User: The target is an immunity 8 family protein from Actinomycetes.

Target sequence: MRAVLRSAHSSDVDLDTYEPEDPTDDGVWVSLMVGPADGPGEESFDVLVCTPLWLRRVVTEQGPRVGRHHLIVEPLDLGVAVDFLRNQINSVEGPDWPTVGEKIARLGYWEFEDYRPRP

Starting minibinder: SKLKSRYKNELIKKAEEVIDELIEEHPDLDYDERREAKQKLREVRNKKIEEFEEEEPENEEELLELYKKLKKEIPEERDEVMDEAVKEFEKRR

This is the structural model for those sequences.
């Protein structure tokens, strides 16, 4: 089973037209809809796409930050970022979807992260 | 086109907002039920996206009207799908 990125969007900006005021100091949440290449369905994986200067400012203002599910870029170009994520995601394989999903969860917040079977 | 791609992304965004709201309204769903409900709701979303992609409006005005139509339909269909899913889950318990 191989993963494929089906679509990307952001709750805050339009990925196709967004122009940061300062492309060296920005952070944007991107939602990735990922599914099996050979079947139907998709699930959500969220990535914070951000710059080193944005991170420095946030940590300075808010204190320590766990950096899981961040994609660090310089400068911020959402088209380039999504292309990078597509290449990473489309290379993921596994015996079943939960295994593939756990691998993609290394890149982004999987909506079912830490899944447990029913008791 | 860029405009059609932008509207497609806005439809996906609206659909996911509605899904999240519906799931939050049912906090008693367990993990498997939540996953199954989201899958059902996304199947509806995918049909709307397919309708949007398959249509080729003649101009930007017709494209906007298609977008508005599908955007309005997204929450209407999802309520029904969610209600049916919850009834099915209750039968299983």
């Amino acid at each position: 089973m191989r993963a494929v990125l089906r679509s990307a969007h952001s709750s805050d900006v339009d990925l196709d037209t967004y122009e940061p005021e300062d492309p060296t100091d920005d952070g944007v949440w991107v939602s990735l809809m990922v599914g099996p290449a050979d079947g139907p369905g998709e699930e959500s994986f969220d990535v914070l796409v951000c710059t080193p200067l944005w991170l420095r400012r946030v940590v300075t203002e808010q204190g320590p930050r766990v950096g899981r599910h961040h994609l660090i870029v310089e400068p911020l170009d959402l088209g380039v970022a999504v292309d990078f994520l597509r290449n990473q995601i489309n290379s993921v394989e596994g015996p079943d979807w939960p295994t593939v999903g756990e691998k993609i969860a290394r890149l982004g917040y999987w909506e079912f992260e830490d899944y447990r079977p029913r008791p | 086109s860029k405009l059609k791609s932008r509207y497609k992304n806005e439809l996906i965004k609206k659909a996911e907002e509605v899904i999240d709201e519906l799931i939050e309204e049912h906090p008693d769903l367990d993990y498997d039920e939540r996953r199954e409900a989201k899958q059902k709701l996304r199947e509806v979303r995918n049909k709307k996206i397919e309708e949007f992609e398959e249509e080729e409006p003649e101009n930007e005005e017709e494209l906007l009207e298609l977008y508005k139509k599908l955007k309005k339909e997204i929450p209407e269909e999802r309520d029904e799908v969610m209600d049916e899913a919850v009834k099915e889950f209750e039968k299983r318990r």

All structures and binding effects discussed here are predicted by computation, not measured in a laboratory.

What happens when the binder takes N9R and R35Y together?

Reply: This design is inferior by the score. Originally, binder Asn9 in helix 1 only grazes target Ala8, His9 and Asp16, while Arg35 in helix 2 forms a salt bridge with target Glu43 and rests on Phe112. Tyrosine cannot supply that charge, a plausible cost, but the variant has no reliable pose and either mutation could be responsible. The starting sequence remains the working design.

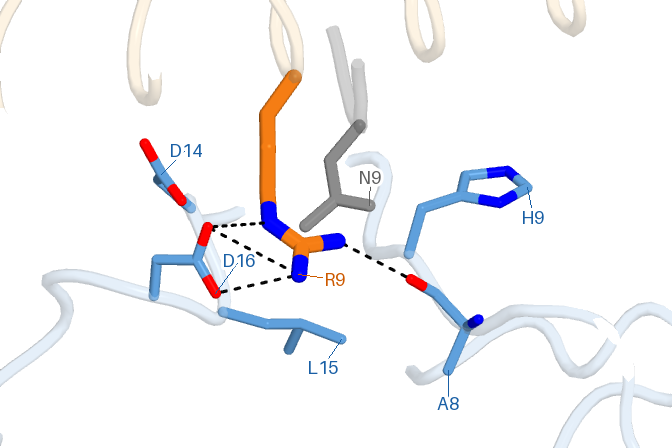
N9R near target His9, Asp14 and Asp16, with the old side chain gray, the new one orange and target residues blue. Here and below, any dashes link polar atoms that lie close in one sampled model; the discussion ignores those that don't recur across predictions.

User: What about D30Y, in the loop before binder helix 2?

Reply: It is computed to be about neutral and is not kept. Binder Asp30 gives up a salt bridge with target Arg118, and the tyrosine lies against Arg118 and Pro119 instead. Binder Lys13 also loses touch with target Ser10. The new packing may roughly offset these losses.

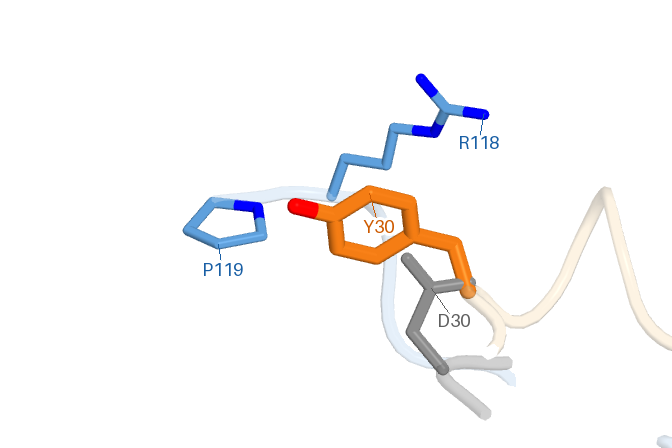
D30Y beside target Arg118 and Pro119.

User: And R6D with E16W, both in helix 1?

Reply: The pair is expected to reduce affinity sharply. Binder Arg6 normally lies against target Asp14 and Thr17, forming a salt bridge with the aspartate, and binder Glu16 rests on target His9 and Met33. Aspartate could repel Asp14 and tryptophan could crowd its neighbors, though without a dependable pose both ideas are inferences.

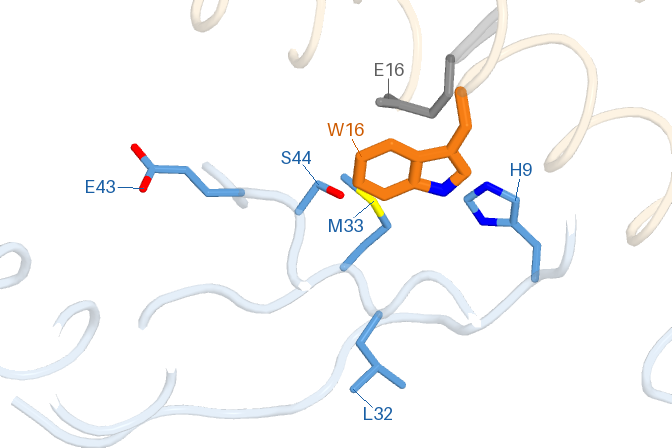
E16W laid onto the earlier pose, near target His9, Met33 and Glu43.

User: How does R6L do alone?

Reply: It is level with the working design by the score, so Arg6 stays. Leucine still touches target Asp14 but loses the salt bridge and the Thr17 contact. The binder shifts, bringing its Lys2, Asn9 and Gln39 against target Thr17, Asp14 and Gly41, respectively, and ending the close approach of binder Glu10 to the similarly charged Asp14. The salt bridge seems dispensable when the pose can adjust.

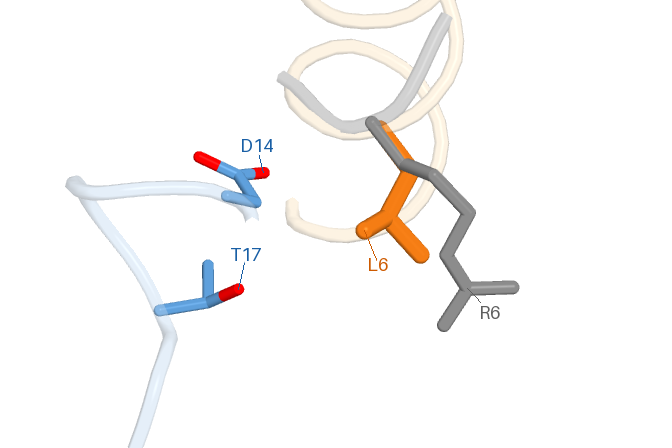
R6L beside target Asp14 and Thr17, with the old binder laid onto the new pose.

User: What do R35W and K38A do in helix 2?

Reply: Together they are computed to be unfavorable. Binder Arg35 and Lys38 pair with target Glu43 and Glu111, respectively, and both lean on Phe112. The variant cannot be placed with confidence, but it removes positive charges facing an acidic surface, which probably hurts.

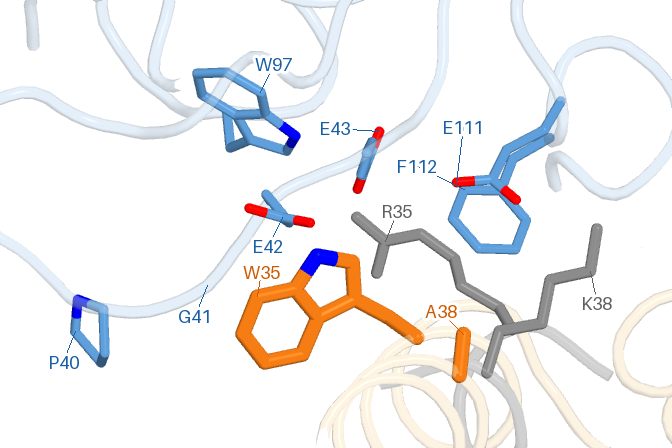
R35W and K38A near target Glu43, Glu111 and Phe112.

User: And the charge-preserving pair D32E and K38R?

Reply: By the score, this design is inferior. Binder Asp32 in helix 2 ordinarily forms a salt bridge with target Arg118, as Lys38 does with target Glu111. Both replacements are larger, so reach and shape may matter as well as charge, although the uncertain pose leaves the cause open.

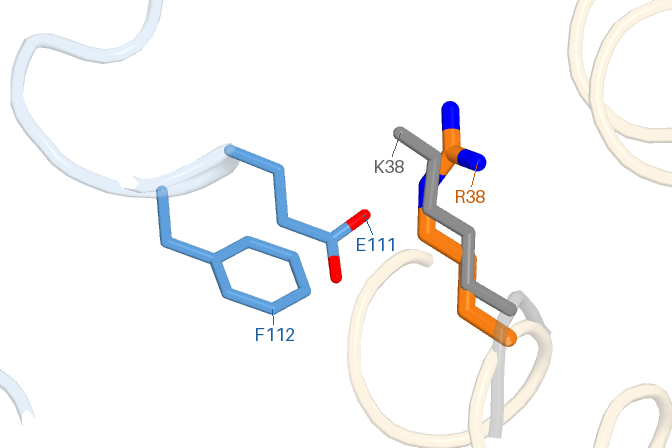
K38R beside target Glu111 and Phe112.

User: What comes of S5Y with R35M?

Reply: A large reduction in affinity is expected, and the working design stands. Binder Ser5 in helix 1 only brushes target Asp16, and tyrosine adds considerable bulk there. Methionine at binder position 35 could cover target Phe112 but cannot form a salt bridge with Glu43. No trustworthy pose emerges to tell these effects apart.

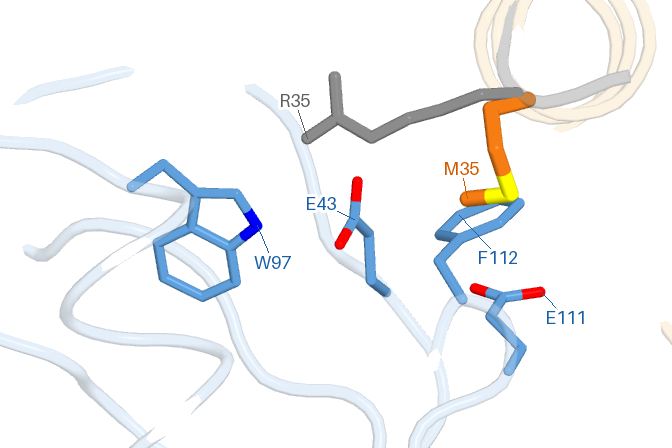
R35M laid onto the earlier pose, near target Glu43, Trp97 and Phe112.

User: How about N9S?

Reply: This mutation is computed to be favorable, and it enters the working design. Where the asparagine made only glancing contact, binder Ser9 sits against target Asp14 and hydrogen bonds to it. The pose shifts: binder Ser5 also hydrogen bonds to Asp14, while Lys2 reaches target Thr17 and Gln39 reaches Gly41. Binder Glu10 no longer crowds Asp14 with its negative charge, though Lys13 loses target His9 and Ser10. A small hydroxyl side chain seems to let helix 1 settle around the carboxylate.

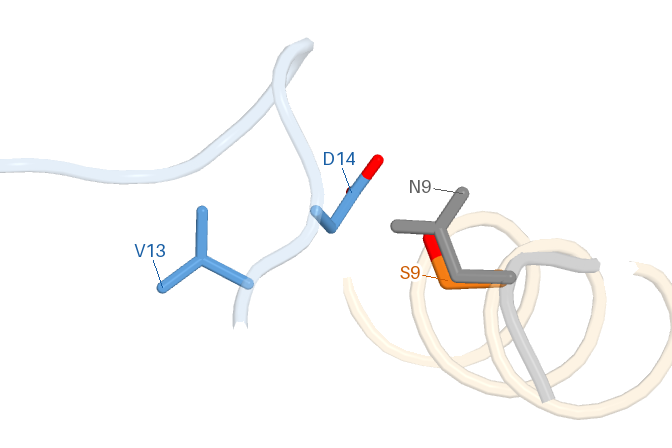
N9S beside target Val13 and Asp14, with the old binder laid onto the new pose.

User: What about Y31L and Q39N, both in helix 2?

Reply: They are expected to enhance affinity, and both are carried forward. In the shifted pose, binder Tyr31 lies on target Phe112 and Arg116, whereas leucine contacts Phe112 and Tyr115. Binder Asn39 only skims target Gly41 and Glu42, where glutamine rested on Gly41. Hydrogen bonds involving the backbone appear from binder Arg6 to target Asp14 and from binder Leu29 to target Tyr115, and binder Arg34 meets Phe112. Leucine may fit the aromatic patch more snugly, but this design does not separate the two mutations.

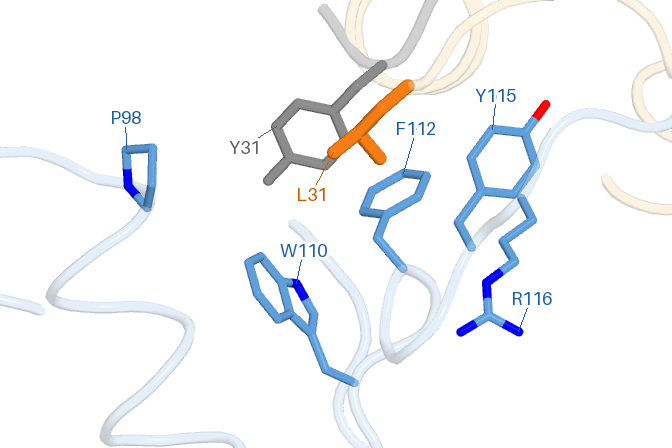
Y31L among target Trp110, Phe112, Tyr115 and Arg116.

User: What does D30Y do in this background?

Reply: Here it is inferior by the score, so it is dropped. Binder Asp30 now only grazes target Tyr115 and Pro117. Tyrosine again lies on target Arg118 and Pro119, and binder Asp32 and Glu33 gain salt bridges with Arg118, but the backbone of binder Leu29 loses its hydrogen bond to Tyr115. That loss may explain why a previously neutral mutation now carries a cost.

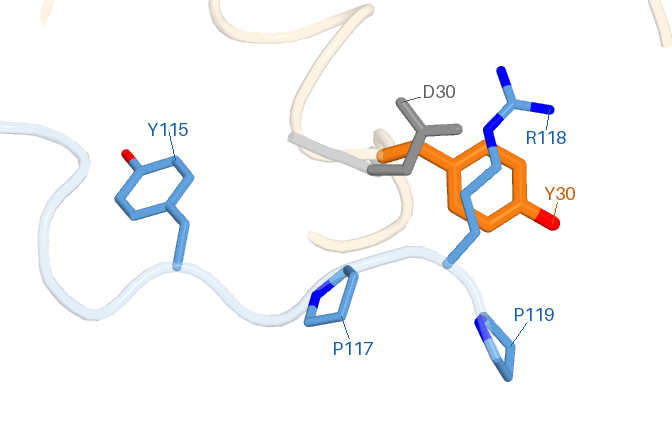
D30Y near target Tyr115, Pro117, Arg118 and Pro119.

User: And K38E combined with R45I?

Reply: The combination is computed to be strongly unfavorable. Binder Lys38 and Arg45, both on helix 2, form salt bridges with target Glu111 and Glu42, respectively. One charge is reversed and the other removed, which probably spoils the match to this acidic surface, though the variant's pose is too uncertain to show it.

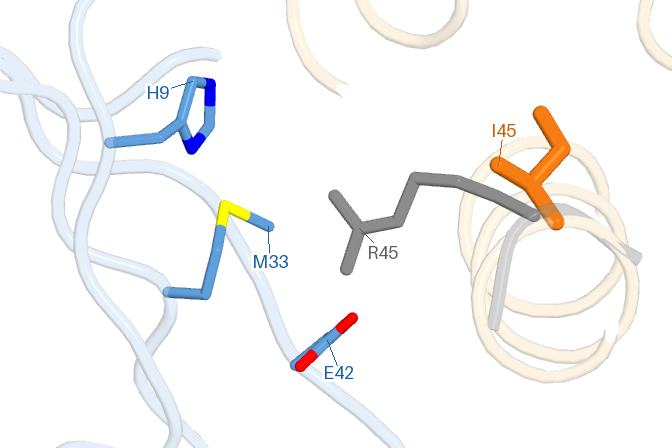
R45I laid onto the earlier pose, near target His9, Met33 and Glu42.

User: How do R6I and R35V fare?

Reply: This design is far inferior by the score and has no reliable pose. Binder Arg6 had been lying against target Asp14, with a backbone hydrogen bond, and Arg35 against target Glu43 and Phe112. Valine is too short and nonpolar to replace the Glu43 salt bridge. Since leucine was tolerated at position 6 earlier, position 35 is the likelier cause, although both new residues branch near the backbone, which helices tend to disfavor.

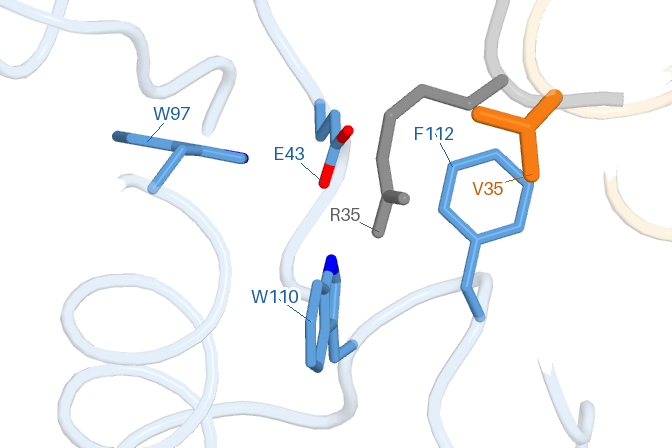
R35V near target Glu43, Trp110 and Phe112.

User: What about R34F, early in helix 2?

Reply: It is expected to reduce affinity greatly. Binder Phe34 touches target Phe112 and Tyr115 just as the arginine did, and binder Pro27 gains contact with target Arg118. These contacts do not explain the drop, though a rigid ring may fit poorly where a flexible chain could adapt.

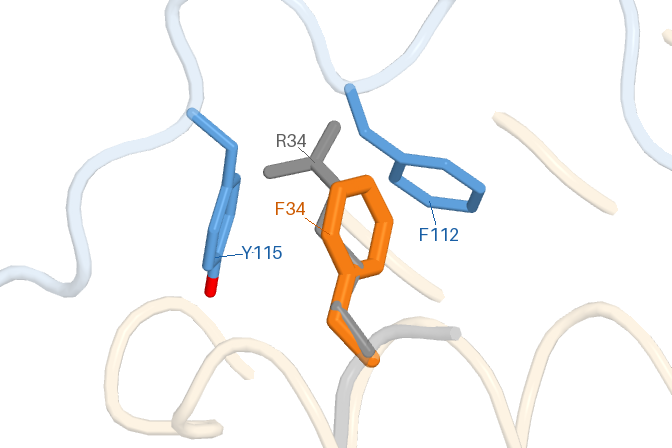
R34F beside target Phe112 and Tyr115.

User: And D30T together with R34A?

Reply: This pair is computed to be highly favorable, and both mutations join the working design. Binder Thr30 brushes target Tyr115 and Pro117 much as aspartate did. Binder Ala34 keeps Tyr115 but gives up Phe112, and Arg35 packs less against target Glu43 while retaining its salt bridge. No added contact accounts for the gain. Alanine suits helices and might relieve crowding, consistent with the phenylalanine result, but the threonine could also contribute.

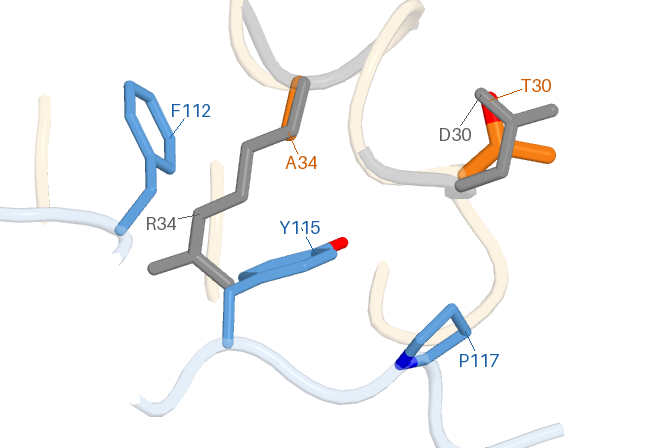
R34A and D30T near target Phe112, Tyr115 and Pro117.

User: What do D28H and K69R change?

Reply: They are expected to leave affinity about the same, and neither is kept. Binder loop position 28 only skims target Pro117 and Arg118 with either side chain, and position 69 in helix 3 makes no lasting contact with the target. Binder Arg42 gains contact with target Glu42, without evident benefit.

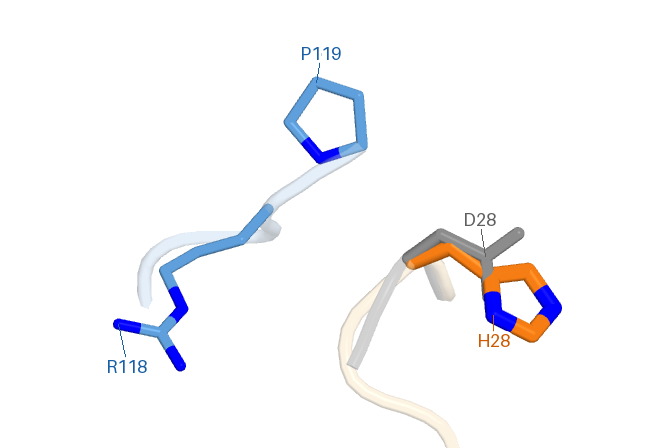
D28H near target Arg118 and Pro119.

User: What happens with L31Y and E60D?

Reply: The result is inferior by the score, so Leu31 stays. Either residue at binder position 31 contacts target Trp110, Phe112 and Tyr115, while position 60 in helix 3 has no steady contact. Added packing of binder Asp28 on target Pro119 and binder Arg35 on target Glu43 does not rescue the design. Together with the earlier Y31L result, this suggests leucine fits better, although neither comparison isolates it.

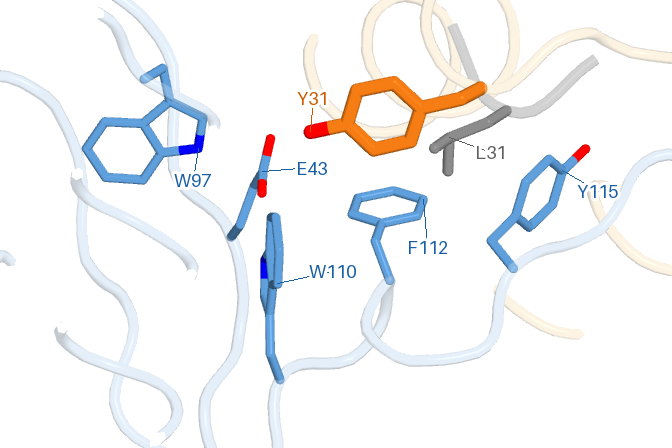
L31Y among target Trp110, Phe112 and Tyr115.

User: How about R35K with K38E?

Reply: Affinity is expected to be much reduced. Binder Lys35 preserves the salt bridge to target Glu43 and lies on Trp110 and Phe112. Binder Glu38 still touches Phe112, but now sets a negative charge beside target Glu111, the lysine's former partner. Binder Asn39 and Asn46 also lose their hydrogen bonds to target Glu42. Repulsion at position 38 is the likeliest cause, though R35K may share the blame.

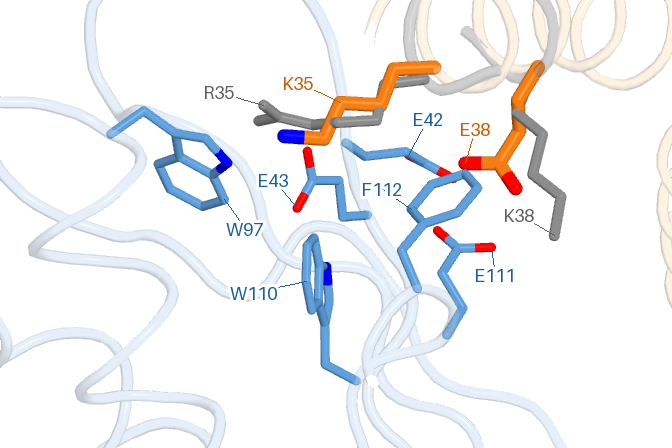
R35K and K38E near target Glu43, Trp110, Glu111 and Phe112.

User: And K13E with E24P, both in helix 1?

Reply: They are computed to be very unfavorable and are not adopted. Binder position 13 touches target Ser11 before and after, and position 24 makes no lasting contact. Binder Ile23 gains target Tyr115, but binder Asp20 comes close to the similarly charged target Glu111. Proline may distort the helix end, and reversing the lysine's charge may suit this acidic target poorly, but their effects cannot be separated.

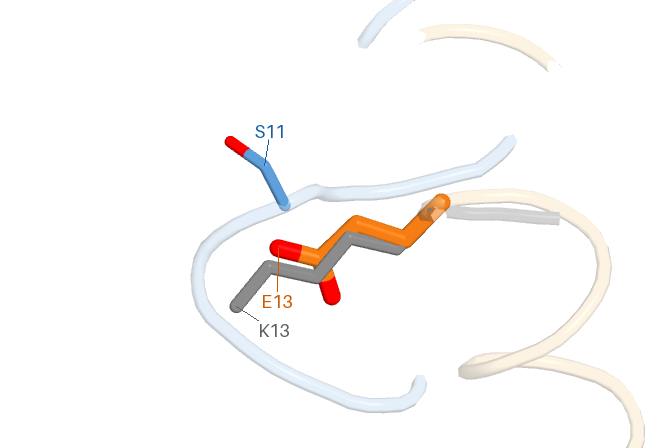
K13E beside target Ser11.

User: Which design is best overall?

Reply: The one carrying N9S, D30T, Y31L, R34A and Q39N. It is far superior to the start by the score, and its interface is predicted with confidence.

Final sequence: SKLKSRYKSELIKKAEEVIDELIEEHPDLTLDEAREAKNKLREVRNKKIEEFEEEEPENEEELLELYKKLKKEIPEERDEVMDEAVKEFEKRR

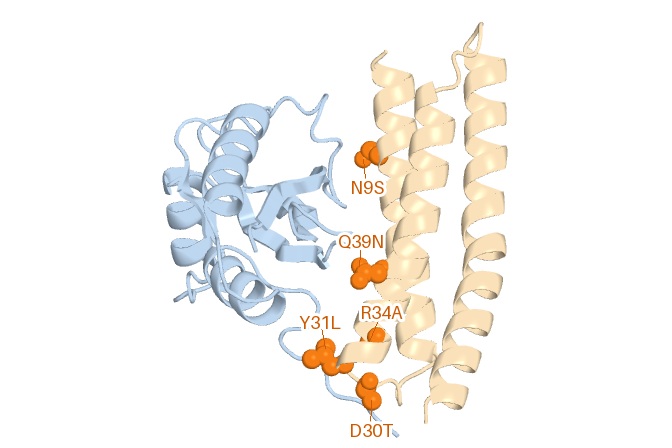
The final complex, with the target pale blue, the binder pale orange and side chains that differ from the start as orange spheres.

User: What does this target want from a binder?

Reply: The predictions favor long, positive side chains along helix 2. Binder Arg35 pairs with target Glu43, Lys38 and Arg42 with Glu111, and Arg45 with Glu42, while Arg35 and Lys38 also cover Phe112 and Arg42 covers Met33. Binder Asn39 and Asn46 add hydrogen bonds to Glu42. Every design altering position 35 or 38 is computed to be unfavorable, although each carries two mutations.

Against the target's aromatic patch of Trp110, Phe112 and Tyr115, the predictions favor compact nonpolar residues, binder Leu31 and Ala34, with Thr30 alongside. The adjoining binder loop makes backbone hydrogen bonds, from Pro27 to target Arg118 and from Leu29 to Tyr115. On helix 1, small hydroxyl side chains suit target Asp14, with binder Ser5 hydrogen bonding to it and Ser9 nestled against it.

The predictions argue against aromatic rings at binder positions 30 and 34 and probably 31. They also suggest avoiding loss of the positive charge at 35, acidic residues facing target Asp14 or Glu111, and possibly proline in helix 1.